# Fitting a nanobody to a helix and a strand edge

A helix lying beside an exposed β-strand poses a mixed chemical problem. A binder has to cover nonpolar side chains, offer hydrogen bonds to the strand's backbone and accommodate the charged groups nearby. The site here belongs to a surface antigen domain-containing protein from Methyloceanibacter sp. All structures and outcomes below are computed, and none comes from a binding measurement.

Target sequence: MAAASEGQQLGLSELKARLDQSDRVAAVQALDLALSELGDGVTLVWQRPERGLVGRIKPVSAFRDDKSRVCRHVVYSLALGAYQRQIEGVACREPNGSWSLG

Starting nanobody: QVQLVESGGGVVQAGGSLRLSCAASGSISSILVMAWYRQAPGNVRRLVAAIFTDPPVLNYEDSVRGRFTISRDNAENTVSLQMNSLKPEDTAIYYCNVYYRYTPNSKPTNSWGQGTQVTVSS

Folding the sequences together gives this model.
Amino acid sequence: MAAASEGQQLGLSELKARLDQSDRVAAVQALDLALSELGDGVTLVWQRPERGLVGRIKPVSAFRDDKSRVCRHVVYSLALGAYQRQIEGVACREPNGSWSLG
Amino acid sequence: QVQLVESGGGVVQAGGSLRLSCAASGSISSILVMAWYRQAPGNVRRLVAAIFTDPPVLNYEDSVRGRFTISRDNAENTVSLQMNSLKPEDTAIYYCNVYYRYTPNSKPTNSWGQGTQVTVSS
Repeated sequence: MAAASEGQQLGLSELKARLDQSDRVAAVQALDLALSELGDGVTLVWQRPERGLVGRIKPVSAFRDDKSRVCRHVVYSLALGAYQRQIEGVACREPNGSWSLG
Repeated sequence: QVQLVESGGGVVQAGGSLRLSCAASGSISSILVMAWYRQAPGNVRRLVAAIFTDPPVLNYEDSVRGRFTISRDNAENTVSLQMNSLKPEDTAIYYCNVYYRYTPNSKPTNSWGQGTQVTVSS
């Protein structure tokens, strides 16, 4: 389902509806990699070329929450053809090594 | 355990190309991600590129995208980094890394290669 115009911001649900399950797995894997391995201010670009899907992930800062988890402020975006969406969020590292978005 | 051996480093003029290779052996079926990192003098080791195989995903630090290409040869269990349009700021020791698990419930673990030097002269 295409946006009405190029470069226009789509609602998040509309972009999500165009992603398949492998795209969603890829996005989570790339986010985990970026949050685990990048310094603040460094951007990871990930892509699934045959899908035309490109994502960008930039960790911005780090802190500990009241449960002593390491948390990172992150800016991330997805682009699929003419559709794109950028989101800011916070992700925290769980004891099992995974990251959860808050 | 996964053991990693890098090769392909060297000295090259700015604008040139090199291809790094990393052969993996050991418990290779547990590998989730193969990656290249680099460490310039006086700096911490930083991610350059990574490749997932299920699903297939290519990942690049933004400063190398368009110049470097990561690829994986499953038959030889190698990951390669084709580095084109090299710049003096690409000078670093390049390390191969794998990220893997022994079982679905274990913590992911990294194994590192010994590193291979890349020097780009102006």

Residues are numbered sequentially along each chain, without an antibody numbering scheme.

In the starting model, binder F52 and P55 lie against the target helix, while binder V57 and N59 reach between helix and strand. Binder L58, Y60 and D62 form backbone hydrogen bonds with target Q47, V45 and T43, respectively. Each step edits the incumbent, meaning the best design so far, and is compared with it. All edits are on the binder.

## The CDR2 face

Step 1, P55→L, is predicted to weaken binding. In the incumbent, this CDR2 proline rests against target S22, V25 and A26, whereas the leucine variant has no reliably modelled pose. Leucine is also nonpolar, so the ring's compact shape or its restraint on the backbone may be what matters.

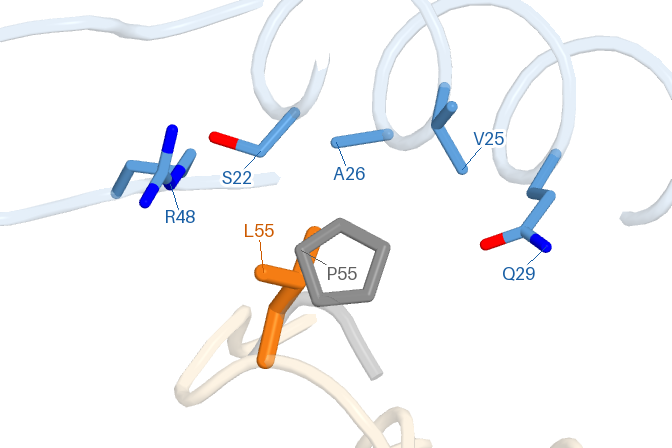
P55→L beside target S22, V25 and A26, with the old side chain in gray, the new one in orange and target residues in blue. Each close-up shows one of several predicted models, with close polar atoms joined by dashes; the description keeps to bonds found in a majority of the models.

With F52→L in step 2, predicted affinity falls sharply. The phenylalanine covers target Q29 and L33, and the variant cannot be placed with confidence. A smaller, branched side chain probably fails to replace the ring's broad surface against the helix.

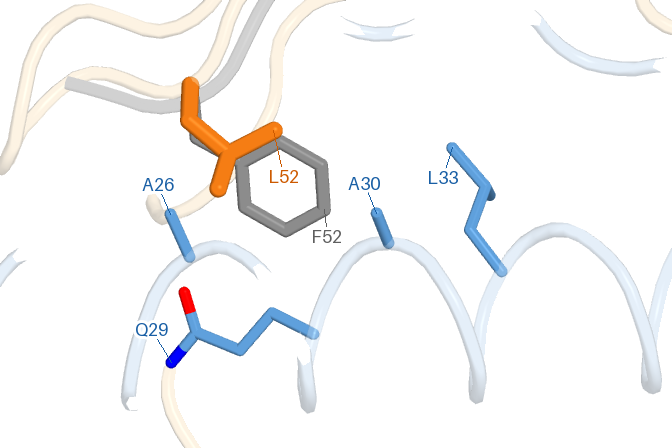
F52→L with target A26, Q29, A30 and L33.

Step 3 combines P55→R/N110→T and is predicted to weaken binding greatly. Beforehand, binder P55 sits on the helix and CDR3 residue N110 only grazes target E37. Afterwards, the pose is uncertain. A long, charged arginine seems a poor substitute for proline, but the two edits cannot be judged separately.

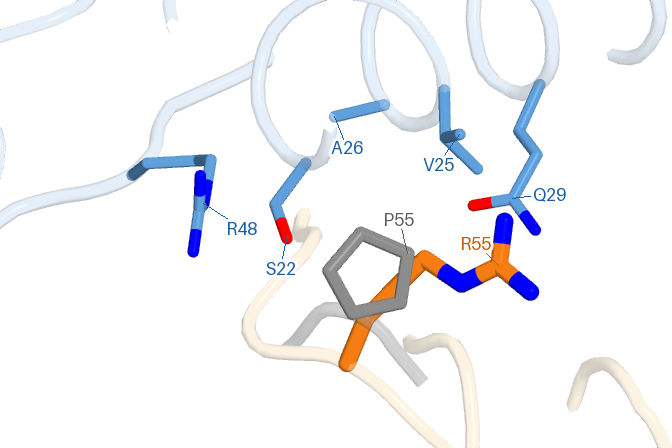
P55→R overlaid on the earlier pose, near target S22, V25, A26 and R48.

Predicted affinity falls steeply in step 4, D54→Y/N59→R. Binder D54 only brushes target Q29, while binder N59 nestles among target L33, L44 and W46. The variant has no dependable pose. Arginine could crowd that nonpolar patch, although the tyrosine may contribute too.

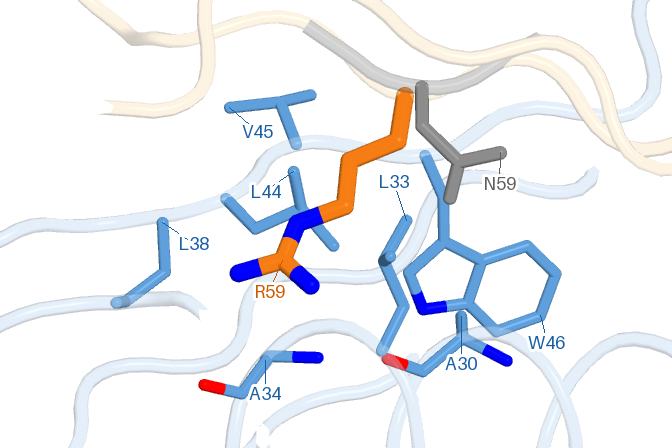
N59→R placed on the earlier pose, among target L33, L44 and W46.

A50→M, step 5, is predicted to make binding much weaker. This CDR2 alanine makes only marginal contact with target L33, and methionine yields no convincing complex. Light contact need not mean spare room, and the longer side chain may simply not fit.

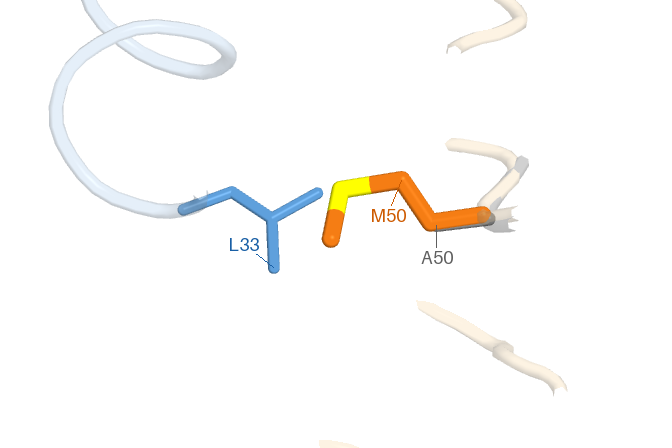
A50→M superimposed on the earlier pose, next to target L33.

Step 6 tries A50→S, and predicted affinity falls a long way. Again the variant's placement is unresolved. Serine adds little bulk, but its hydroxyl could be stranded beside target L33 without a hydrogen-bond partner. Together, the two substitutions suggest a position that needs to be both small and nonpolar.

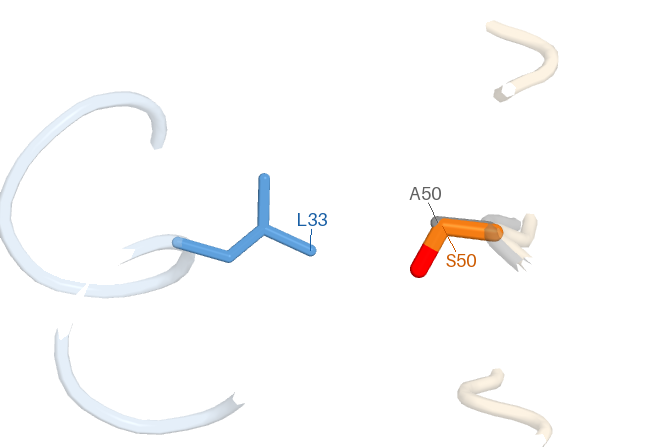
A50→S next to target L33.

In step 7, F52→Y/L58→I is predicted to weaken binding severely. The incumbent lays F52 on target Q29 and L33 and pairs the L58 backbone with target Q47, while the variant has no trustworthy pose. Either the added hydroxyl or isoleucine's branching near the backbone could be responsible.

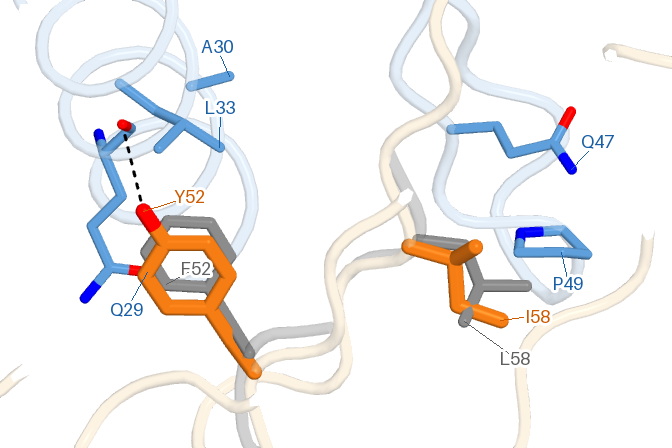
F52→Y/L58→I with target Q29, L33, Q47 and P49.

Step 8, V57→D, brings a large fall in predicted affinity. Valine contacts target A26, W46 and R48, and the aspartate variant cannot be positioned reliably. Although the nearby arginine might look like a salt-bridge partner, stripping water from a carboxylate beside alanine and tryptophan probably costs more than it returns.

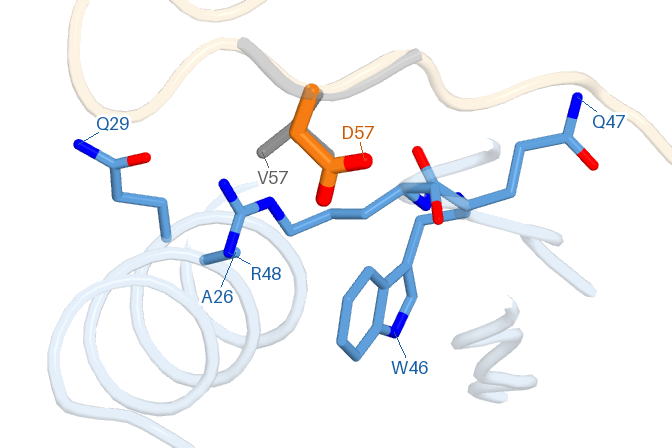
V57→D overlaid on the earlier pose, near target A26, W46 and R48.

P55→G in step 9 is predicted to weaken binding greatly, so the starting design remains the incumbent. Glycine removes the ring that meets target S22, V25 and A26, and no clear pose emerges. Lost surface and a more flexible loop are both plausible causes.

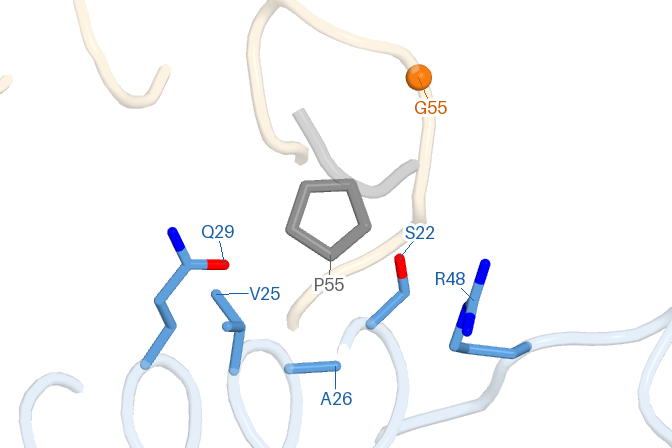
P55→G placed on the earlier pose, beside target S22, V25 and A26.

## Around target L33 and E37

Step 10, Y99→R, is predicted to strengthen binding greatly. The CDR3 tyrosine has no consistent target contact, whereas arginine forms a salt bridge with target E37 on the helix. Binder L58 also gains packing against target Q47, while binder F52 loses its contact with target L33. Pairing the acidic side chain is a likely source of the gain, though removing tyrosine may help as well. This variant becomes the incumbent.

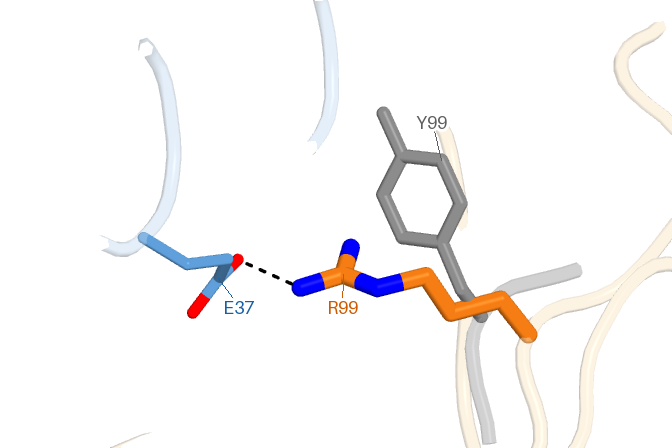
Y99→R with target E37.

After N59→F in step 11, predicted affinity is essentially unchanged. Phenylalanine keeps the contacts with target L33, L44 and W46 and adds target A30. Elsewhere, binder P56 gains a backbone hydrogen bond to target R48, and binder L47 loses packing against target E37. The patch appears to accept an aromatic ring, but gains and losses may cancel, and the edit is not kept.

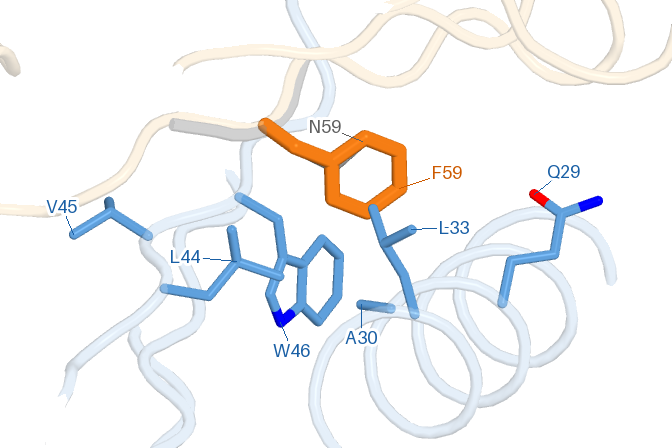
N59→F among target A30, L33, L44 and W46.

Step 12 makes V33→R/R99→N, and predicted affinity rises. In CDR1, valine has no persistent target contact, but the new arginine lies against target L33, presumably through its hydrocarbon stem. Meanwhile, binder N99 gives up the salt bridge to target E37 and holds no stable contact. Binder R33 may preserve a useful positive charge in the area, although no replacement salt bridge is seen. Neither edit can take the credit alone, and both pass into the incumbent.

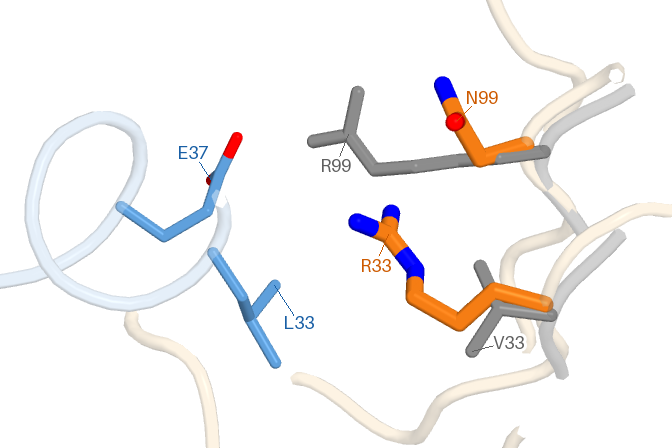
V33→R/R99→N with target L33 and E37.

## The CDR2 turn and the strand edge

F52→S/P55→Q, step 13, is predicted to weaken binding drastically. Serine loses the phenylalanine's contact with target Q29, and glutamine merely skims target S22 and R48 in place of proline's packing on the helix. Binder L47 also comes away from target E37, and binder V57 from target W46. The pair of polar replacements seems to loosen the interface beyond the edited positions.

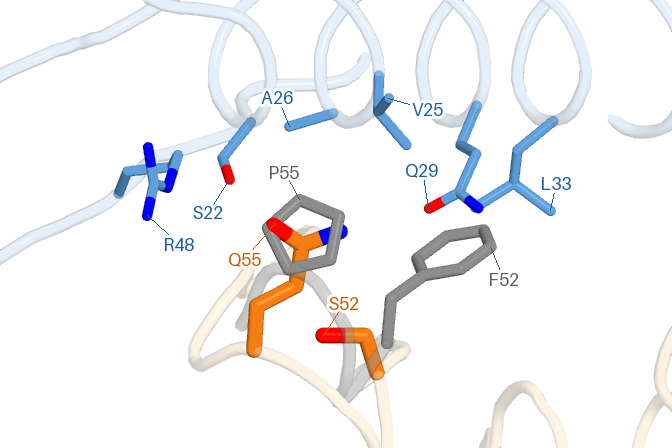
F52→S/P55→Q with target S22, V25, A26, Q29 and R48.

Predicted affinity falls heavily with P55→A in step 14. Alanine does not maintain proline's contacts with target S22, V25 and A26. Binder N59 gains packing against target W46, but binder V57 loses it, and binder L47 loses target E37. Since leucine, glycine and alanine each fare worse as single edits, proline probably supplies both a close fit and a loop shape that positions its neighbours.

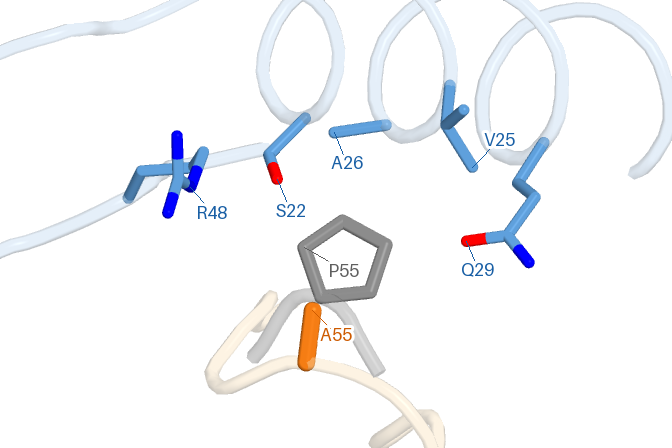
P55→A beside target S22, V25 and A26.

Step 15, L58→P, is predicted to strengthen binding. Leucine contacts target P49 and makes a backbone hydrogen bond with target Q47. Proline, which has no backbone NH, loses both and only lightly touches target V45, W46 and Q47. In exchange, binder F52 regains target L33, binder N59 packs against target W46, and binder D54 gains a backbone hydrogen bond to target Q29. The ring may settle CDR2 into a shape that more than repays the lost bond. P58 joins the incumbent.

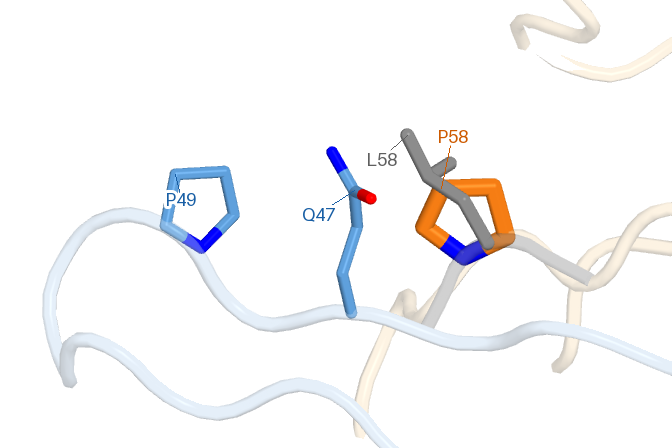
L58→P with target Q47 and P49.

## CDR1 and CDR2 along the helix

With N59→R in step 16, predicted affinity falls sharply. Asparagine's fit against target L33, L44 and W46 gives way to an uncertain pose. Unlike step 4, this isolates the arginine. Because bulky phenylalanine is tolerated in an earlier incumbent, charge or reach is a likelier problem than volume alone.

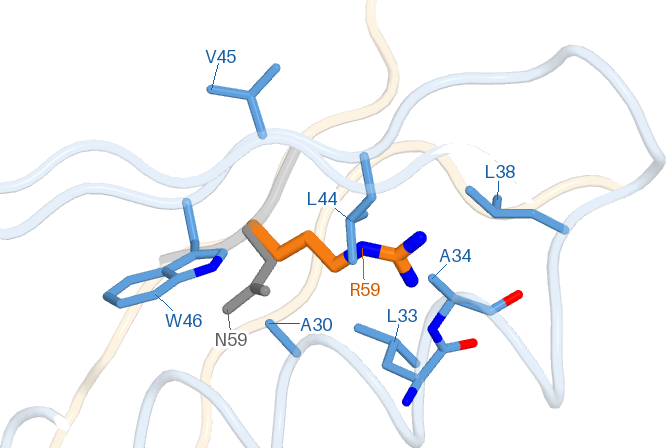
N59→R superimposed on the earlier pose, among target L33, L44 and W46.

Step 17, R33→E, is predicted to make binding far weaker. The arginine lies against target L33, while the glutamate variant has no credible placement. Its shorter side chain offers less packing surface, and its negative charge may be repelled by target E37.

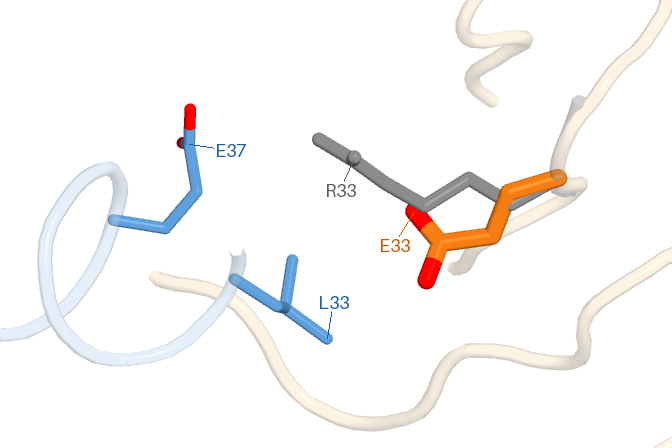
R33→E overlaid on the earlier pose, near target L33 and E37.

In step 18, R33→H/P55→Y produces a steep fall in predicted affinity. It replaces the side chain that meets target L33 and the one that meets target V25 and A26, leaving the pose unresolved. The other proline substitutions make P55→Y a suspect, but the histidine's share is unknown.

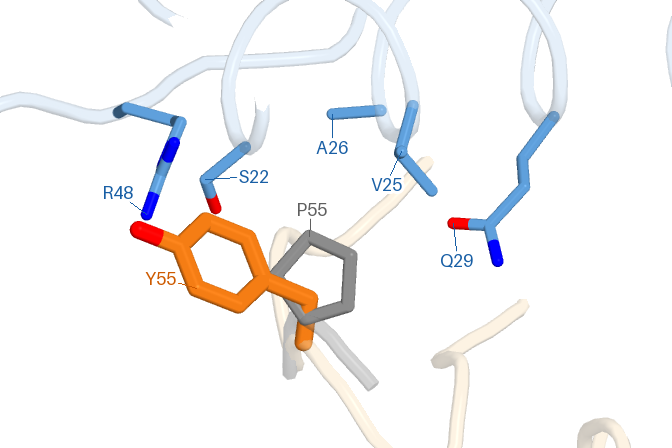
P55→Y placed on the earlier pose, beside target V25, A26 and Q29.

## The whole interface

The best design overall is the incumbent from step 15. It carries V33→R/L58→P/Y99→N relative to the start, with much higher predicted affinity and a confidently modelled interface.

Final nanobody: QVQLVESGGGVVQAGGSLRLSCAASGSISSILRMAWYRQAPGNVRRLVAAIFTDPPVPNYEDSVRGRFTISRDNAENTVSLQMNSLKPEDTAIYYCNVNYRYTPNSKPTNSWGQGTQVTVSS

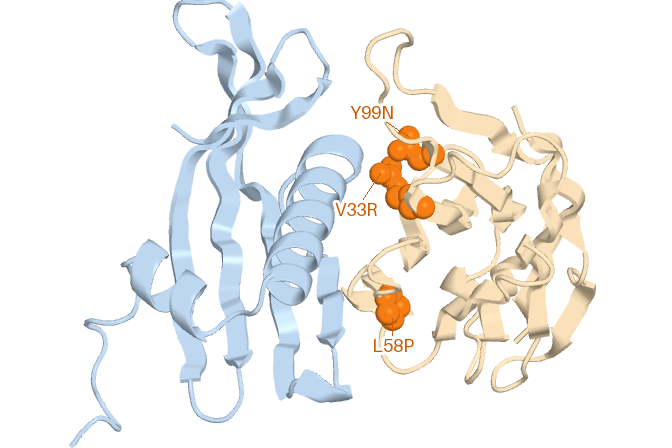
The final complex, with the target in pale blue, the binder in pale orange and the side chains changed by V33→R/L58→P/Y99→N as orange spheres.

Along the target helix, the predictions favor a closely fitted CDR2: small, nonpolar A50, aromatic F52, the P55 ring and hydrophobic V57. Binder position 59 accepts neutral asparagine or phenylalanine, and proline is preferred to leucine at 58 even at the cost of a hydrogen bond. Near target L33 and E37, they favor a binder arginine, either at 99 or, better, at 33 together with N99.

The framework supplies the rest of the modelled interface, although no step tests it. Binder Y37 hydrogen-bonds to target E37, and binder L47 covers target L33, E37 and L38. Binder Y60 and D62 pair with the target strand, and D62 also forms a salt bridge with target R56.

On the binder, the predictions argue against replacing P55, shrinking F52, adding bulk or polarity at 50, and placing aspartate at 57, arginine at 59 or glutamate at 33.